Antibody Fv mutations against a RelE/StbE family toxin

Target, a bacterial type II toxin-antitoxin system mRNA interferase toxin of the RelE/StbE family: MWTIYEKKSLIKSLKTIPLRIRKEYEIWKRIVEFQGIQGLREIKGYHDEPLKGEWKGFRSSRLSLKWRIIYTAEKEQLEVYVIDINAHKY

Starting Fv, heavy and light chains each numbered sequentially: VH: QVQLQESGPGLVKPSETLSLTCTVSGFSSRYFVNHWVRQAPGKGLEWLGVILSSGWQLYNTPFTSRLTISVDTSKNQFSLKLSSVTAADTAVYYCARELLFDSAHWGQGTLVTVSS VL: EIVLTQSPDFQSVTPKEKVTITCRASQSVDDDLHWYQQKPDQSPKLLIKHAAERVSGIPSRFSGSGSGTDFTLTINSLEAEDAATYYCQQENSQYLTFGQGTKLEIK

In silico complex, binder last:
């Protein structure tokens, strides 16, 4: 079973995100705990992908059309570090 | 299959604490979203707050100083305490639980009257 | 806080007629708008989720539409059992809010 760590600054920002997104984040965490990154990649709606450039080594998943989760993983330790959850501006 | 039932005193004196328990029976899940909602007689629905299976909780703004929501996973129960009640807190109180990939299940509601 | 305003507040209707209830949000809620039915002395029952998705077991005469700020619940052929109060509800903000309700009665 994988362990998920949250950056401390994320905890404060979670208080202001839409409740729907908070609920989607809990589902996302459950999938990671049970299946790791492989579980995320098998769910097409997440569009889970590696990031490039200055974010190399990080990944993103879509929680909705607007909302993304930014994370990194240590596969040997079965650990995931959630860095940010943010909305794409329109 | 999933059933929710509110329990607690139907009459509470002003300034005291209203205390309710929601007992969940049937299917059990590690993912859940537990809500409390109330409805004053003849009025609309008012959301009070939420507690998630992770322990994360949020209370509606008017209630942040008076409301506590808690969960007891070993008993499959979650609870509401509302301190310093007045007649304005007289309402039918509903508990509701969302499960993974399932719509919310509601209790039948319990009337709590705040009166001397 | 997102305010949901329903229209009308009350409507007396004849069976078999088409009924339309609207819900307007003070700001966009995308499609995170749900419709509940509440009969007298009963708990709310979810009819439509995410603006247009009928919940399993809900009669096909109920339908929802809209996105953003303007939403509609439609009952295409009203039956006597549909007499109830209807609420819209959003979860696009951190706090849940309900509309004030629309009461339908049978003539």
């Amino acid at each position: 079973m994988w362990t998920i760590y949250e950056k401390k600054s994320l905890i404060k920002s979670l208080k202001t995100i839409p409740l729907r997104i908070r609920k989607e984040y809990e589902i996302w965490k459950r999938i990671v705990e049970f299946q790791g990154i492989q579980g995320l990649r098998e769910i097409k709606g997440y569009h889970d992908e590696p990031l490039k450039g200055e974010w190399k080594g990080f990944r993103s998943s879509r929680l909705s059309l607007k909302w993304r989760i930014i994370y990194t993983a240590e596969k040997e330790q079965l650990e995931v570090y959630v860095i940010d959850i943010n909305a794409h501006k329109y | 299959q999933v059933q929710l039932q509110e329990s607690g005193p139907g009459l509470v004196k002003p300034s005291e604490t209203l205390s309710l328990t929601c007992t969940v029976s049937g299917f059990s899940s590690r993912y859940f979203v537990n809500h409390w909602v109330r409805q004053a007689p003849g009025k609309g629905l008012e959301w009070l707050g939420v507690i998630l299976s992770s322990g994360w909780q949020l209370y509606n703004t008017p209630f942040t100083s008076r409301l506590t929501i808690s969960v007891d996973t070993s008993k499959n129960q979650f609870s509401l305490k509302l301190s310093s009640v007045t007649a304005a807190d007289t309402a039918v109180y509903y508990c509701a639980r969302e499960l993974l990939f399932d719509s919310a299940h509601w209790g039948q509601g319990t009337l709590v009257t705040v009166s001397s | 806080e997102i305010v949901l305003t329903q229209s009308p507040d009350f409507q007396s209707v004849t069976p078999k007629e088409k009924v339309t209830i609207t819900c307007r949000a003070s700001q966009s809620v995308d499609d995170d708008l749900h419709w509940y039915q509440q009969k007298p002395d009963q708990s709310p029952k979810l009819l439509i989720k995410h603006a247009a998705e009928r919940v399993s077991g809900i009669p096909s005469r109920f339908s929802g539409s809209g996105s953003g700020t303007d939403f509609t619940l439609t009952i295409n052929s009203l039956e006597a059992e549909d007499a109830a109060t209807y609420y819209c509800q959003q979860e696009n903000s951190q706090y849940l809010t309900f509309g004030q309700g629309t009461k339908l009665e049978i003539k």

All structures and binding changes here were computed rather than measured.

1. Light L96F enlarged a CDR-L3 leucine that rested against target L19. The mutation was predicted to weaken the interaction. The phenylalanine could not be placed reliably, so the contacts offered no explanation. The starting Fv remained the parent sequence.

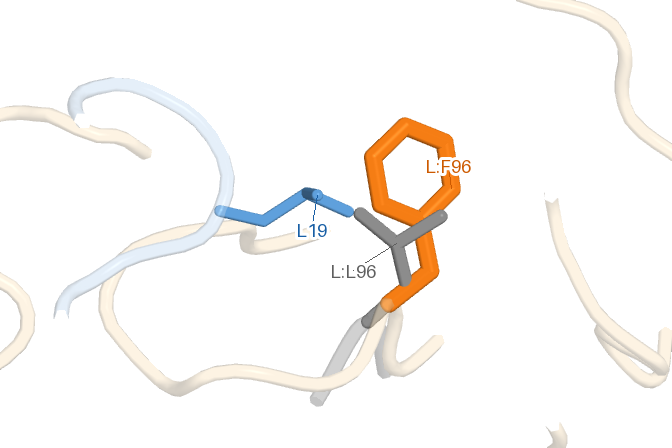
Light L96F beside target L19, with the old side chain gray, the new one orange and the target blue. Here and below, any dashes link polar atoms that lie close in one sampled model; the text follows the consensus of the predictions, so the two can differ.

2. Heavy W56P and F101D replaced a CDR-H2 tryptophan lying against target L19 and R22, and a CDR-H3 phenylalanine without lasting contacts. This design was predicted to bind more strongly than the parent sequence and replaced it. Heavy P56 met target L14 and K15, while heavy D101 stayed unengaged. The backbones of heavy P56 and S54 hydrogen-bonded to target R22, and S54 also bonded to target K29. A reseated CDR-H2 may have helped, but neither mutation was tested alone.

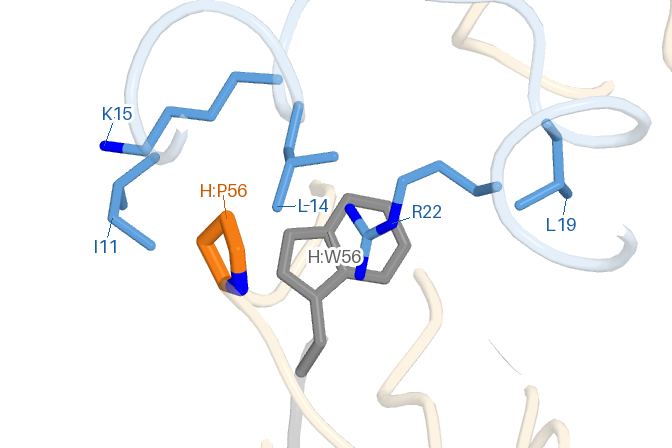
Heavy W56P with target L14, K15, L19 and R22.

3. Light E91D, N92G and Q94E altered CDR-L3. Light E91 had a salt bridge to target K23 and a backbone hydrogen bond to target R20, N92 grazed target P18, and Q94 touched target T16. The binder was now expected to bind more readily, and all three were kept. Light D91 preserved those bonds and added packing on target L19, while the other two kept their partners. Shorter side chains may have let the loop fit more snugly.

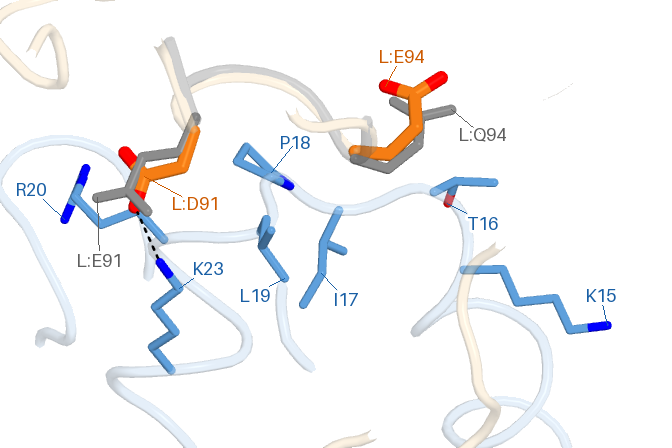
Light E91D and Q94E with target T16, L19, R20 and K23.

4. Light D31N removed a charge from a CDR-L1 residue with no stable target partner. In the model, it appeared to boost binding, and it joined the parent sequence. The asparagine had no stable partner either, leaving the gain unexplained.

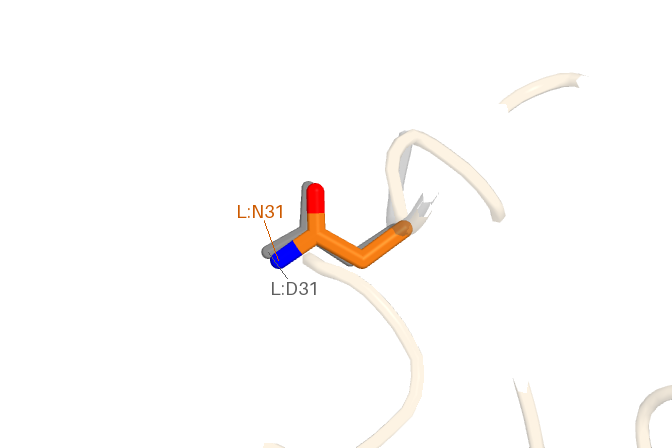
Light D31N, with no target residue near enough to draw.

5. Heavy F32Y, S53Q and P56W changed an unengaged phenylalanine, a serine hydrogen-bonded to target E26, and the proline contacting target L14, K15 and R22. The predicted effect on binding was strongly negative, and the design was dropped. The pose shifted: heavy W56 lay against target L19 and R22, Q53 only brushed target R30, and Y32 stayed unengaged. Losing the CDR-H2 hydrogen bonds to target R22, E26 and K29 may have contributed.

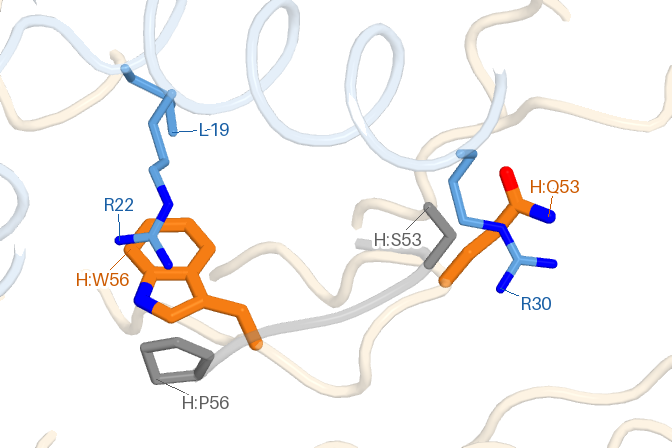
Heavy P56W and S53Q with target L19, R22 and R30, the old binder overlaid on the new pose.

6. Heavy R30P, S53Q and L58V replaced an arginine touching target F34 near the like-charged target R30, the serine bonded to target E26, and a leucine against target K15. Modelled hold on the target: looser, so none was kept. Heavy P30 still touched target F34, Q53 hydrogen-bonded to target R30, and V58 met target L19. Lost backbone bonds to target R22 possibly outweighed the relief of charge repulsion.

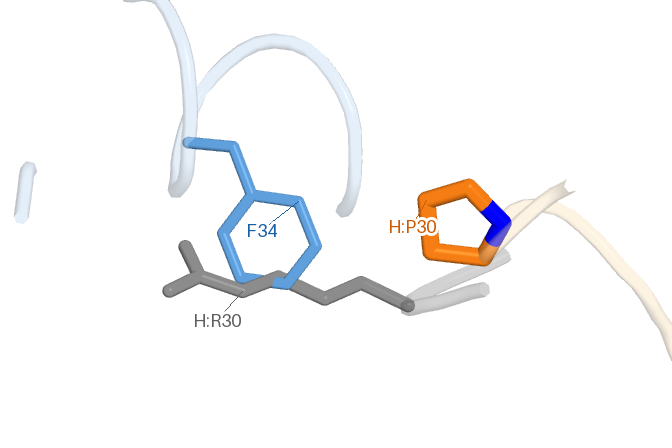
Heavy R30P with target F34, the old binder overlaid on the new pose.

7. Heavy P56W alone removed the proline contacting target L14, K15 and R22. It weakened the predicted interaction and was discarded. Tryptophan packed against target L19 and R22, but heavy L52 and S54 lost their contacts with that arginine, and heavy S53 its bond to target E26. The large ring seemed to fit poorly among these neighbours.

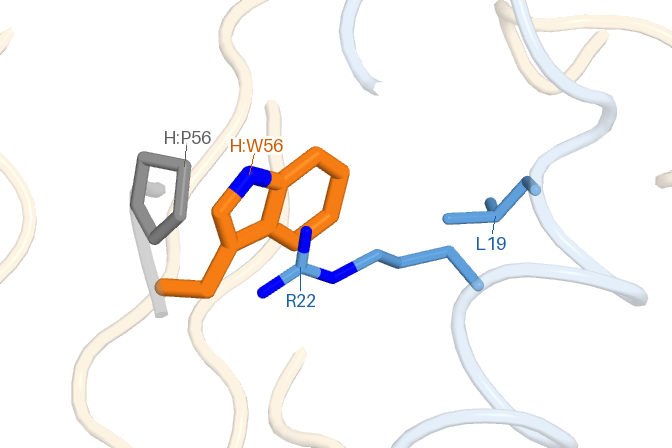
Heavy P56W with target L19 and R22, the old binder overlaid on the new pose.

8. Heavy F32Y and P56W changed the unengaged CDR-H1 phenylalanine and the same proline. This design was computed to bind more weakly than the parent sequence, which stood. Heavy Y32 found no partner, and CDR-H2 lost the same contacts as in design 7. The tyrosine thus seemed to matter little, suggesting that heavy S53Q had deepened the loss in design 5.

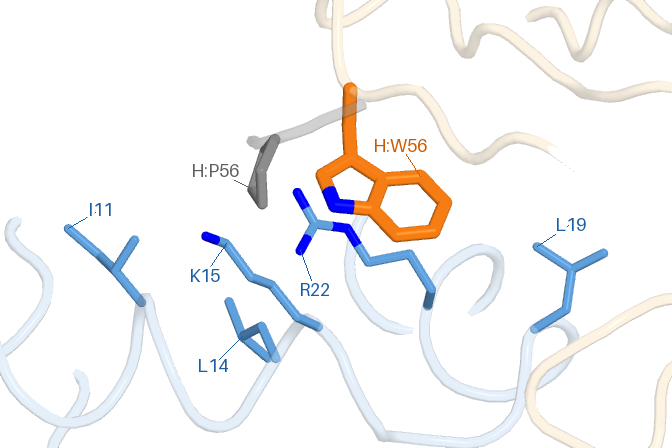
Heavy P56W with target I11, L14, K15, L19 and R22.

9. Light D32S, S93G and E94L replaced an aspartate salt-bridged to target R20, a serine bonded backbone to backbone with target L19, and a glutamate against target T16. The binder was now predicted to bind less readily, and the mutations were dropped. Light G93 kept the backbone bond, and L94 touched target T16 and I17. Light S32 and N31 hydrogen-bonded to target R20, probably a poor substitute for pairing its charge.

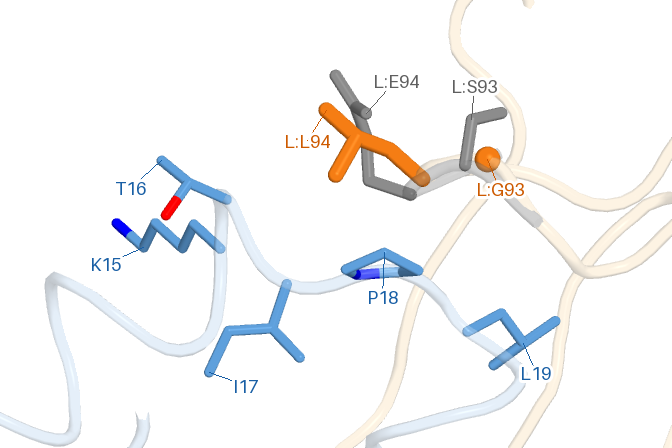
Light E94L and S93G with target T16, I17 and L19.

10. Heavy L52A and P56W trimmed a leucine lying across target R22, K23 and E26, and replaced the proline contacting target L14, K15 and R22. In the model, the pair appeared to boost binding, giving a new parent sequence. The pose shifted, with heavy A52 touching target E26 and heavy W56 covering target L19, R22 and E26. Some CDR-H2 hydrogen bonds disappeared, but heavy Y31 gained target I31 and Q35, and heavy V33 gained target I27. Only L52A separated this from design 7, so alanine likely made room for the tryptophan to settle against the helix.

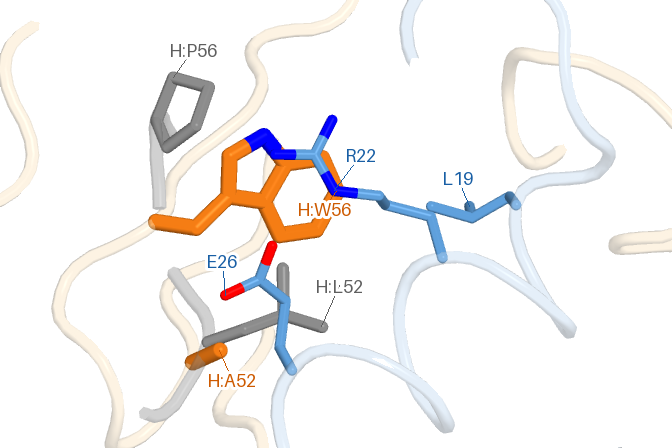
Heavy P56W and L52A with target L19, R22 and E26, the old binder overlaid on the new pose.

11. Light G92I put a branched side chain where glycine had skimmed target P18. The computed effect on binding was strongly negative, and glycine stayed. Isoleucine packed against that proline, but light D91 lost target L19, light E94 lost target T16, and heavy S54 lost target R30. The bulk probably kept CDR-L3 from seating closely.

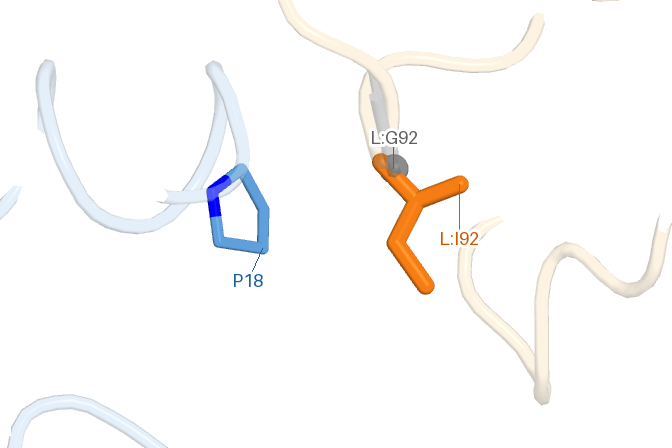
Light G92I with target P18.

12. Heavy F32Y and L100P changed a phenylalanine now grazing target I27 and a CDR-H3 leucine against target I31 and I43. Predicted hold on the target: about the same, so the parent sequence stood. Heavy Y32 remained marginal, while P100 met target I27 and I43. This hydrophobic patch apparently accepted either nonpolar residue.

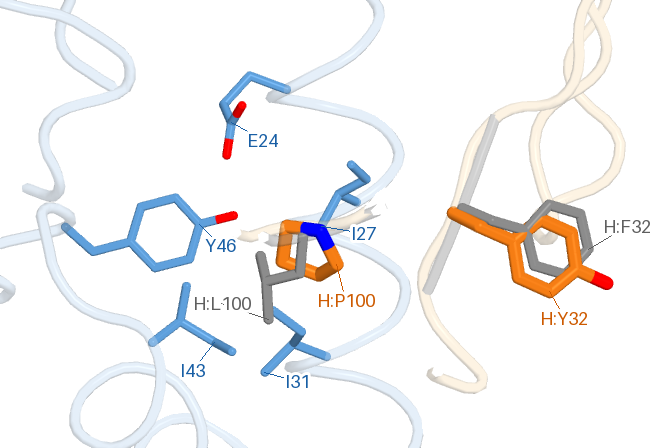
Heavy L100P and F32Y with target I27, I31 and I43.

13. Heavy S53R and light D91S replaced a serine just reaching target R30 and the aspartate engaging target L19, R20 and K23. Together they greatly weakened the modelled interaction and were rejected. Heavy R53 pressed against the like-charged target R30. Light S91 retained only the backbone bond to target R20, giving up the salt bridge to target K23. Either electrostatic change could have been responsible.

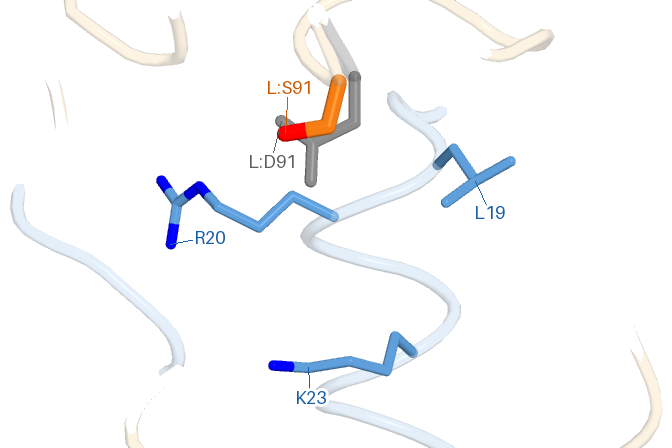
Light D91S with target L19, R20 and K23.

14. Light E94D shortened the acid resting on target T16. This design was expected to bind about as strongly as the parent sequence, which was retained. Aspartate only brushed target K15, T16, I17 and L19, suggesting that close packing here contributed little.

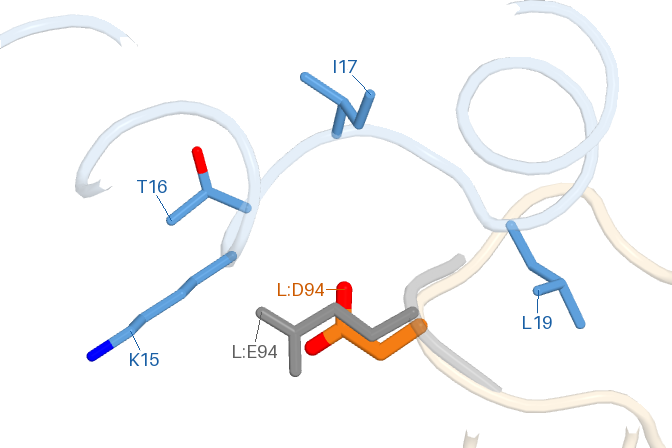
Light E94D with target K15, T16, I17 and L19.

15. Heavy S54D and light H50D replaced a serine that hydrogen-bonded to target E26 and touched target R30, and a histidine grazing target R20. The binder was now predicted to bind far less readily, and neither was kept. In a shifted pose, light D50 formed a salt bridge with target R20, and heavy D54 with target R22. However, D54 also approached target E6 and E26, and heavy Y31 lost target I31 and Q35. Repulsion and displacement plausibly outweighed the new bridges.

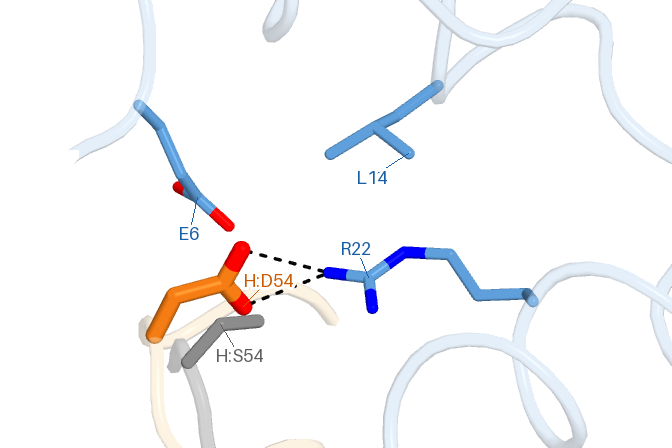
Heavy S54D with target E6, L14 and R22, the old binder overlaid on the new pose.

16. Heavy Y31L came with light D30R and G92R. The tyrosine had contacted target R30, I31 and Q35, the aspartate had paired with target K66, and the glycine had skimmed target P18. In the model, the set appeared to compromise binding severely and was dropped. Heavy L31 packed on target R30, I31 and F34 but lacked the hydrogen bond to Q35. Light R30 faced target K66, and light R92 touched target P18 near target R20. Repulsion between positive charges was a likely contributor, though no mutation was isolated.

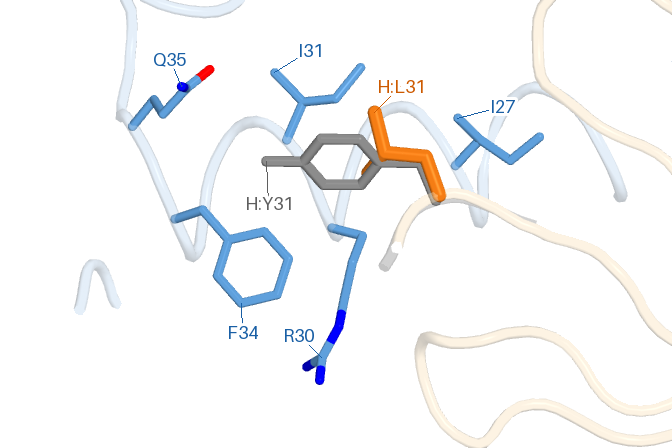
Heavy Y31L with target R30, I31, F34 and Q35.

Design 10 was the best overall, with predicted binding far better than at the start. It carried heavy L52A and F101D and light D31N, E91D, N92G and Q94E, with heavy W56 restored.

Final sequence: VH: QVQLQESGPGLVKPSETLSLTCTVSGFSSRYFVNHWVRQAPGKGLEWLGVIASSGWQLYNTPFTSRLTISVDTSKNQFSLKLSSVTAADTAVYYCARELLDDSAHWGQGTLVTVSS VL: EIVLTQSPDFQSVTPKEKVTITCRASQSVDNDLHWYQQKPDQSPKLLIKHAAERVSGIPSRFSGSGSGTDFTLTINSLEAEDAATYYCQQDGSEYLTFGQGTKLEIK

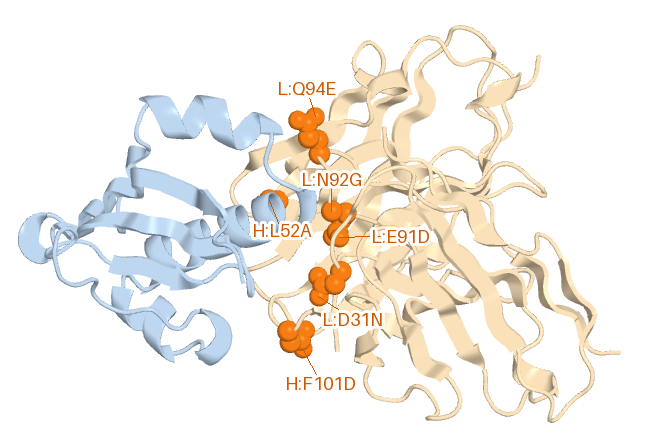
The final complex, with the target pale blue, the binder pale orange and side chains differing from the start as orange spheres.

The predictions favored acids facing the target's basic residues: light D30 for target K66, light D32 for target R20, and light D91 and heavy E98 for target K23. They also favored a compact CDR-L3, with glycine at light 92, leucine at light 96 and backbone bonds to target L19 and R20. On the heavy chain, the best arrangement paired a large W56 with a small A52 over target L19, R22 and E26, and kept small, neutral serines at 53 and 54. Heavy Y31, V33 and a nonpolar residue at 100 covered target I27, I31 and I43. The predictions disfavored designs with bulk at light 92, new positive charges near target R20, R30 or K66, or an acid at heavy 54 beside target E26.